Biochemist: The target is a DUF3077 domain-containing protein from Pseudomonas: MAGSREIALEQALIALIAAAEESDVDMHAWLGKATSYIMDSGGHFNLGSAYSVRACKEISDAHADVLTRIEAD

The starting binder is an antibody Fv: VH: QVQLVQSGAEVKKPGASVKVSCKASGYTFTRHKLHWVRQAPGQGLEWMGRIGGKGGIVKYAPRLQDRVTMTRDTSTSTVYMELSSLRSEDTAVYYCARLTRGPGKVYWGQGTTVTVSS VL: DVVMTQSPLSLPVTLGQPASISCKSSQSLTFLGGNTYLHWFQQRPGQSPRRLIYKVSNRDSGVPDRFSGSGSGTDFTLKISRVEAEDVGVYYCMQALQLPYTFGQGTRLEIK

Computed backbone of the complex, before any changes:
């Protein structure tokens, strides 16, 4: 993936998670469902099993980054 | 700098309601959620709910959702917790707190003692 | 609701000696294979609670380095390397993975 595309995708992920947090979505349930899509190797939303564990970790880390930004003074 | 200052002690009879206030200062009030946590005498801590963020969305603990109401007044930077149909087991110190799930600082009010006795 | 269970509930300790407090959760507190939302609070006599540790092992600012946290999944530990007189109080673990947030029963630390 090109560097500019990776930056844009990270920005999109951060923004989507931030919007959900500020809407007080049940993030445990919502992001848990997102990872179930990733881990379903036969599902429509699995883009390759080699990336599944890493993709789930990226979501967790992005959510922690959002929390840090929202919770900062 | 950041301060959470709560209203004074209350004595109530069973069946009444109580409304506790928590005035926040030292930060942008609508950027952070405020939580309510209570502690019965000699007991542990119980999370009651939270209010805040830009939309002022409220979430309640399921055990209390039928009796608790949380509101805020952004013009005075004040959060309120009202508990209705009081019982003796509602006797507790009630805290407001600015809680975080990550490295952001955590702040607690001084606590408000509510006593329910016949 | 996620149940948080602490042991021991009463912990007498000699000044200068180590102390260890266990906390178990009824389900994993690790979110998506990454972050684990287990916090530790201290409540000194007559005071409001104060957070010591967030996300298992991260000390809040101003917390002495004699406090450390460890664990994973469902099993967590708070350690005090050398207990001082000011450490007297009740210690609570709390999960912040999902609502309602829930606390352990508390561990009362006292000097014997």
């Amino acid at each position: 993936m090109a560097g500019s595309r990776e930056i844009a995708l990270e920005q999109a992920l951060i923004a989507l998670i931030a919007a959900a947090e500020e809407s007080d979505v049940d993030m445990h349930a919502w992001l848990g469902k997102a990872t179930s899509y990733i881990m379903d190797s036969g599902g429509h939303f699995n883009l390759g099993s080699a990336y599944s564990v890493r993709a789930c970790k990226e979501i967790s880390d992005a959510h922690a980054d959002v929390l840090t930004r929202i919770e900062a003074d | 700098q950041v301060q959470l200052v709560q209203s004074g002690a209350e004595v109530k009879k069973p069946g009444a309601s109580v409304k506790v206030s928590c005035k926040a200062s030292g930060y942008t009030f609508t950027r952070h959620k405020l939580h309510w946590v209570r502690q019965a005498p000699g007991q542990g801590l119980e999370w009651m709910g939270r209010i805040g963020g830009k939309g002022g969305i409220v979430k309640y603990a399921p055990r209390l959702q039928d009796r608790v109401t949380m509101t805020r007044d952004t013009s005075t930077s004040t959060v309120y917790m009202e508990l209705s149909s009081l019982r003796s087991e509602d006797t507790a110190v009630y805290y407001c707190a600015r809680l975080t799930r990550g490295p952001g600082k955590v702040y607690w009010g001084q606590g408000t003692t509510v006593t329910v006795s016949s | 609701d996620v149940v948080m269970t602490q042991s021991p509930l009463s912990l007498p300790v000699t000044l200068g000696q180590p102390a260890s407090i266990s906390c178990k959760s009824s389900q994993s507190l690790t979110f998506l294979g990454g972050n684990t939302y287990l916090h530790w609070f201290q409540q000194r006599p007559g005071q409001s609670p104060r957070r010591l540790i967030y996300k298992v092992s991260n000390r809040d600012s101003g917390v002495p380095d004699r406090f450390s946290g460890s664990g994973s999944g469902t099993d967590f530990t708070l350690k005090i390397s050398r207990v001082e007189a000011e450490d007297v109080g009740v210690y609570y673990c709390m999960q912040a993975l999902q609502l309602p947030y829930t606390f352990g029963q508390g561990t009362r630390l006292e000097i014997k």

Where do they meet?

Structural biologist: On a mostly helical surface. The heavy chain, HC, faces acidic E21, D24, E71 and D73, while the light chain, LC, lies against H28, T35, S60 and L67. Binder residues always carry HC or LC, unlabelled residues are the target's, and numbering is sequential along each chain. All structures and binding effects here are computed predictions, not laboratory measurements.

Biochemist: What does the first step, LC K55F + LC L97S, do?

Structural biologist: Predicted affinity is much lower. LC K55 in CDR-L2 only grazes A64, while LC L97 in CDR-L3 rests against H28. The variant cannot be placed reliably; losing a charge or shrinking the leucine could each be responsible.

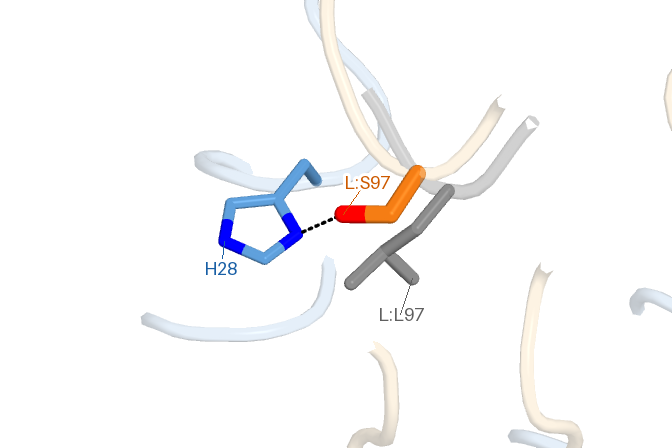
LC L97S beside target H28, with the old side chain gray, the new one orange and the target's residues blue. Here and below, any dashes link polar atoms that lie close in one sampled model; the text goes by what most predictions agree on, which may be fewer bonds.

Biochemist: And HC H32Y, in CDR-H1?

Structural biologist: The modelled interaction gets weaker. Histidine lies against E71, and with tyrosine no dependable arrangement emerges. The longer side chain may fit this acidic corner poorly.

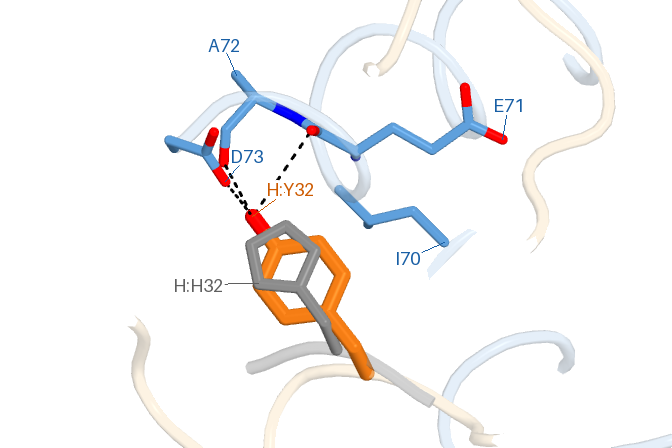
HC H32Y with target I70, E71, A72 and D73.

Biochemist: What about HC P103V, in CDR-H3?

Structural biologist: It is less likely to bind, by the model. Proline contacts T68, whereas valine's placement is uncertain. Their sizes are similar, so proline's restraint on the backbone may be what matters.

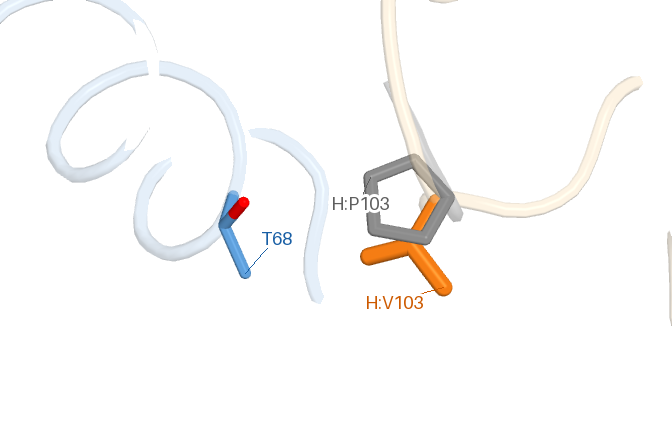
HC P103V beside target T68.

Biochemist: How does LC F31G fare, in CDR-L1?

Structural biologist: The modelled interface deteriorates sharply. Phenylalanine nestles against H28, L31 and H63, and its backbone hydrogen-bonds to S60. Glycine leaves no convincing complex, plausibly because it removes the ring and loosens the loop.

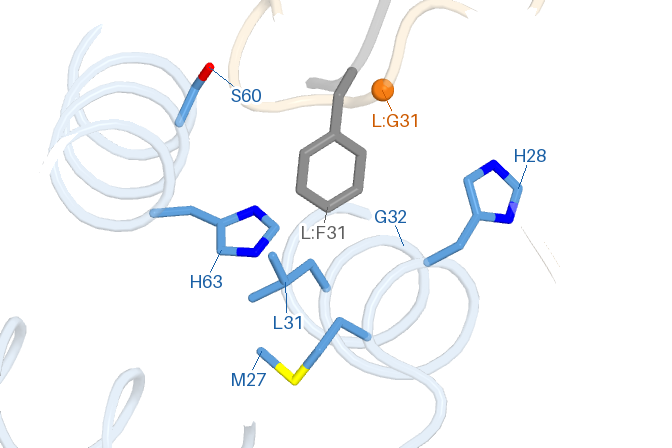
LC F31G among target M27, H28, L31, G32, S60 and H63.

Biochemist: And HC R101N + LC Y37L?

Structural biologist: Predicted affinity is far lower. HC R101 in CDR-H3 forms a salt bridge with E21 and a backbone hydrogen bond to E71, and both it and LC Y37 in CDR-L1 touch L67. The shorter pair has no settled position, and their effects cannot be separated.

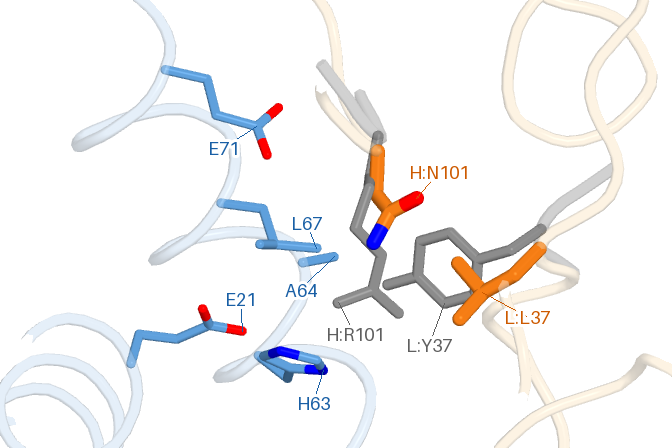
HC R101N + LC Y37L with target E21, H63, A64, L67 and E71.

Biochemist: What happens with LC F31K?

Structural biologist: The modelled interaction gets much weaker, with no reliable arrangement. Neither glycine nor a flexible, charged lysine substitutes for the ring, suggesting that the patch around H28 and L31 prefers a broad nonpolar partner.

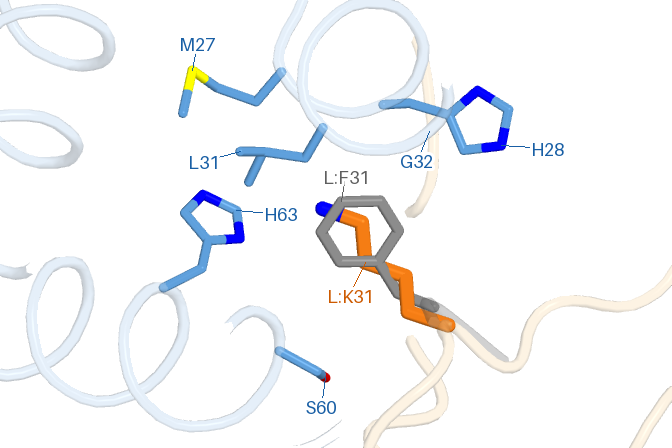
LC F31K laid onto the earlier design's pose, with target M27, H28, L31, G32, S60 and H63.

Biochemist: And HC G104R, in CDR-H3?

Structural biologist: Binding is far less likely, by the model. Glycine just brushes E71, and the arginine variant cannot be positioned with confidence. A nearby acid apparently does not guarantee that a positive side chain fits.

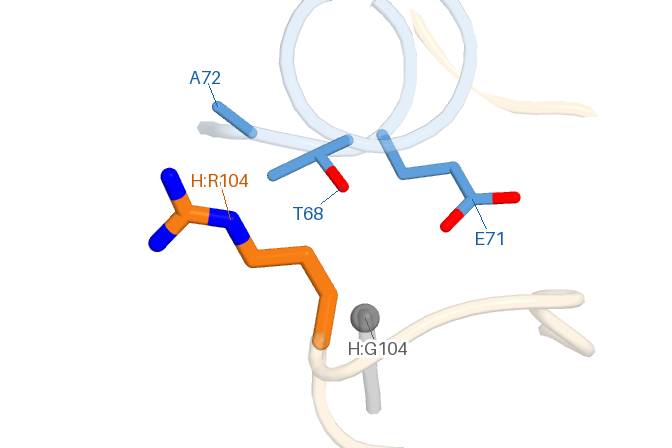
HC G104R near target T68, E71 and A72.

Biochemist: What about HC G104H + LC L32K?

Structural biologist: Predicted affinity is about the same, so the starting sequence remains the best design so far. Histidine touches T68, E71 and A72 and hydrogen-bonds to the T68 backbone, so glycine is not essential there. In CDR-L1, lysine keeps leucine's contact with T35 but loses L31, I59 and S60. Gains and losses may cancel.

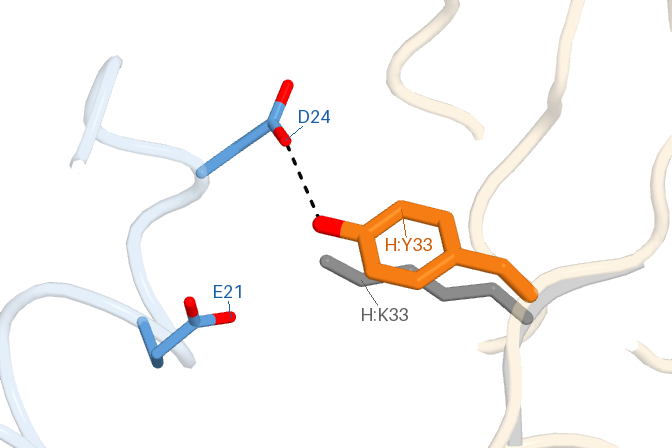
HC K33Y beside target E21 and D24.

Biochemist: And HC K33Y, in CDR-H1, the step just before that pair?

Structural biologist: The modelled interface deteriorates. Lysine forms salt bridges with E21 and D24, which neutral tyrosine cannot make. That probably explains the loss, although the variant's placement is unclear.

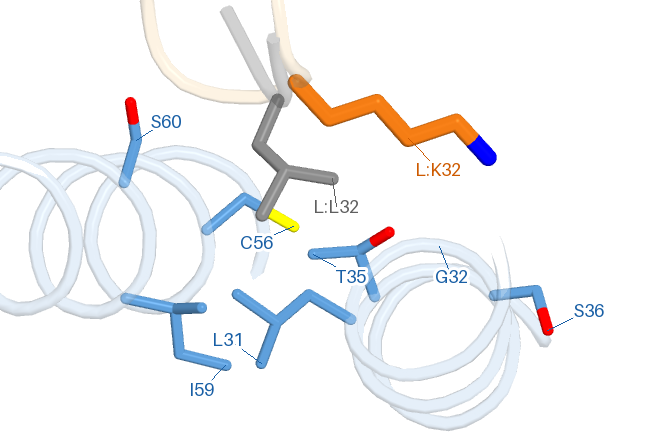
LC L32K with target L31, G32, T35, S36, C56, I59 and S60.

Biochemist: What does HC G53R do, in CDR-H2?

Structural biologist: The modelled interaction gets stronger, making this the best design so far. Glycine has no lasting contact, but arginine forms salt bridges with E21 and D24, plus hydrogen bonds involving backbone. Its reach and charge seem to suit these acids, even though HC K33 and HC R50 give up their bridges to D24.

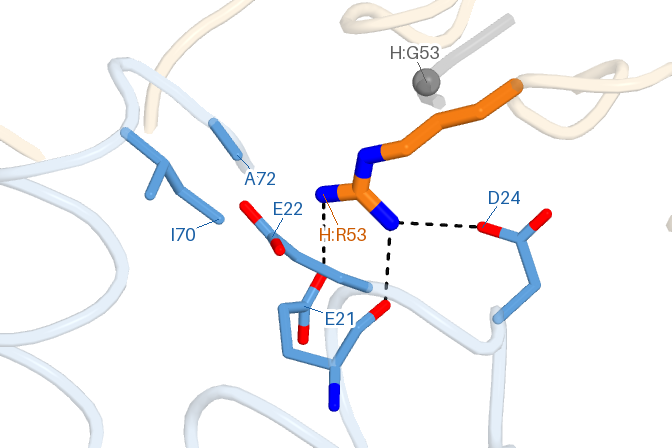
HC G53R with target E21, E22, D24, I70 and A72.

Biochemist: With that carried forward, what about HC T100L in CDR-H3?

Structural biologist: Predicted affinity drops steeply. Threonine sits against E71, while leucine yields no trustworthy complex, perhaps because it is too bulky.

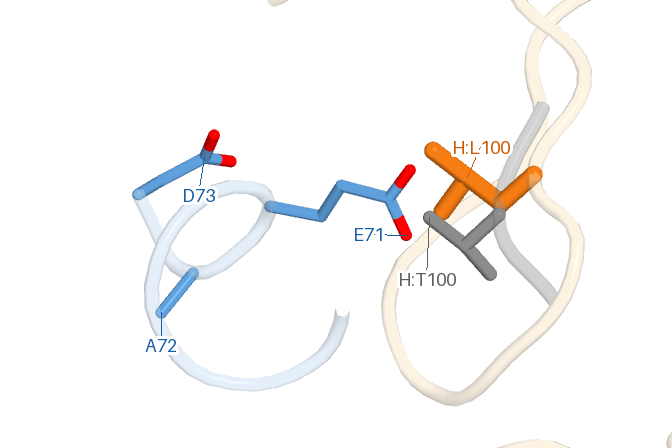
HC T100L near target E71, A72 and D73.

Biochemist: And LC G34L, in CDR-L1?

Structural biologist: The modelled interface deteriorates badly. Glycine skims K57, S60 and D61, and the variant's position is unresolved. Leucine may crowd this polar surface or distort the loop.

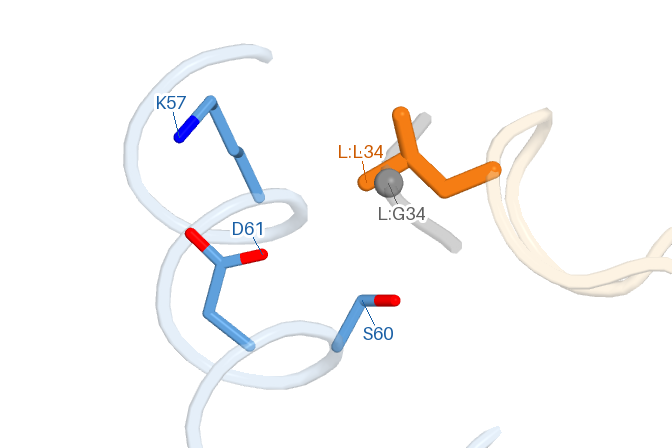
LC G34L beside target K57, S60 and D61.

Biochemist: How does HC G55L + HC R101K fare?

Structural biologist: Predicted affinity is higher, and both replacements are kept. In CDR-H2, leucine reaches S23, where glycine has no stable contact. HC R101 by now engages L67, A72 and D73; lysine retains L67 and makes a backbone hydrogen bond to E71. Nearby, the HC G56 and HC I57 backbones gain bonds to D24, while HC R53 loses its bridge there. Neither replacement can be credited alone.

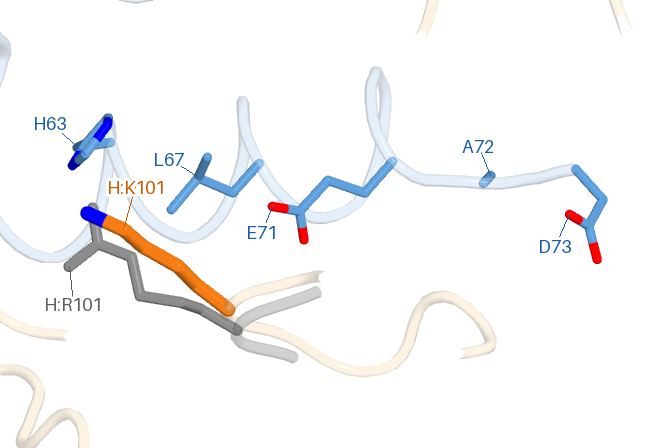
HC R101K with target H63, L67, E71, A72 and D73.

Biochemist: And LC L32Y + LC N35E, both in CDR-L1?

Structural biologist: The modelled interaction is essentially unchanged, so neither is kept. Tyrosine touches G32 and T35 in place of leucine's wider contacts, and glutamate forfeits asparagine's hydrogen bonds to S60 and D61. HC L55 gains a backbone bond to D24, but the contacts do not clearly explain the tie.

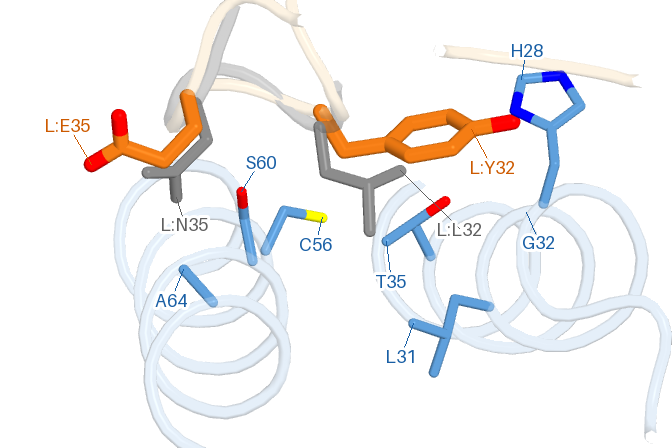
LC L32Y + LC N35E with target H28, L31, G32, T35, C56, S60 and A64.

Biochemist: What about HC T100A?

Structural biologist: Predicted affinity holds level, and threonine stays. Alanine also rests against E71, though HC Y107 loses a hydrogen bond to D73. Taken with leucine's result, this suggests small size matters more than the hydroxyl.

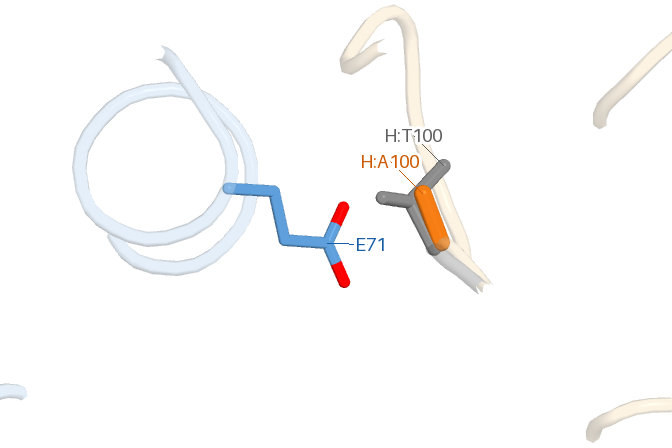
HC T100A beside target E71.

Biochemist: And LC T36I, in CDR-L1?

Structural biologist: It is about as likely to bind, by the model, and is not adopted. Neither side chain engages the target consistently.

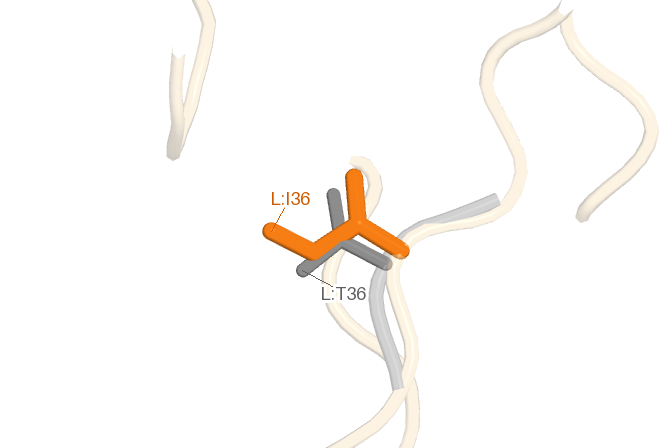
LC T36I, with no target residue close enough to draw.

Biochemist: What happens with HC R53L?

Structural biologist: The modelled interaction gets weaker. Leucine loses arginine's contacts with E21, D24 and I70, and neighbouring backbone bonds to D24 disappear, although HC K33 regains its bridge there. Arginine outdoes both glycine and leucine, pointing to charge and hydrogen bonding over mere bulk.

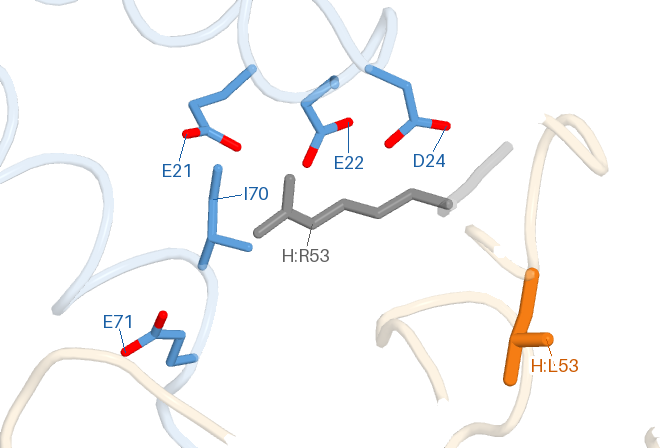
HC R53L with target E21, E22, D24, I70 and E71.

Biochemist: And LC L97E?

Structural biologist: The modelled interface improves greatly, and the replacement is kept. Glutamate lies against H28 as leucine does, but adds a hydrogen bond to it, a natural pairing of carboxylate and histidine. Serine may be too short for that, though it appears only alongside another replacement. Elsewhere, HC R50 recovers its bridge to D24 as CDR-H2 backbone bonds to that residue are lost.

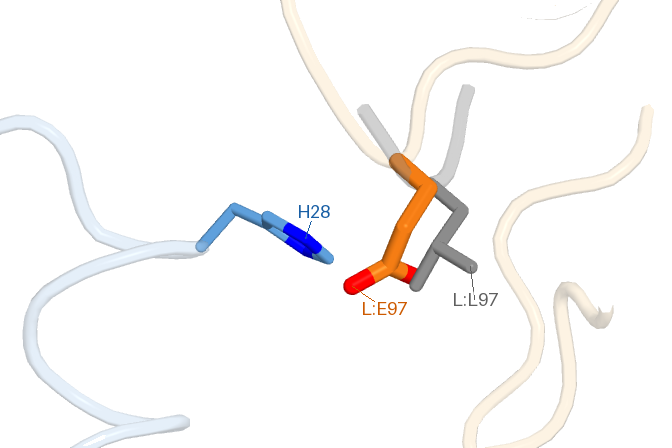
LC L97E beside target H28.

Biochemist: Which design is best overall?

Structural biologist: The one carrying HC G53R + HC G55L + HC R101K + LC L97E, with predicted affinity far higher than at the start: VH: QVQLVQSGAEVKKPGASVKVSCKASGYTFTRHKLHWVRQAPGQGLEWMGRIGRKLGIVKYAPRLQDRVTMTRDTSTSTVYMELSSLRSEDTAVYYCARLTKGPGKVYWGQGTTVTVSS VL: DVVMTQSPLSLPVTLGQPASISCKSSQSLTFLGGNTYLHWFQQRPGQSPRRLIYKVSNRDSGVPDRFSGSGSGTDFTLKISRVEAEDVGVYYCMQAEQLPYTFGQGTRLEIK

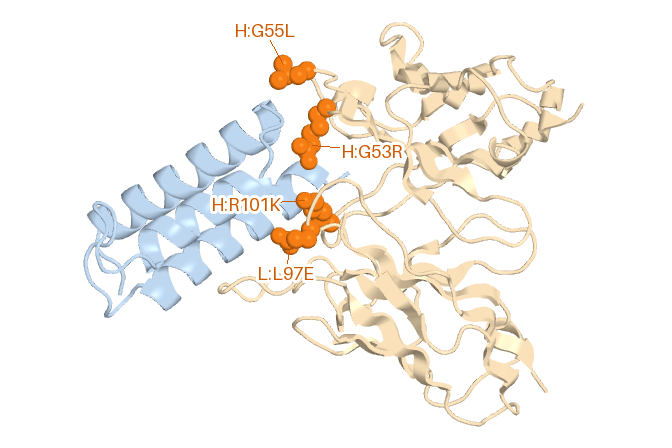
The final complex, with the target pale blue, the binder pale orange and side chains that differ from the start as orange spheres.

Biochemist: So what does this target want from a binder?

Structural biologist: The predictions favor positive side chains facing E21 and D24, supplied by HC R53 and HC R50, with HC R98 pairing with D73. Around H28 they favor the aromatic LC F31 and a hydrogen-bond acceptor, LC E97. Along L67, T68 and E71, they prefer histidine at HC 32, a small residue at HC 100, proline at HC 103 and probably a long basic residue at HC 101.

They argue against removing the LC F31 ring, putting tyrosine at HC 32 or HC 33, placing leucine at HC 53, HC 100 or LC 34, and adding arginine at HC 104. Charge appears to help where it can reach a specific partner.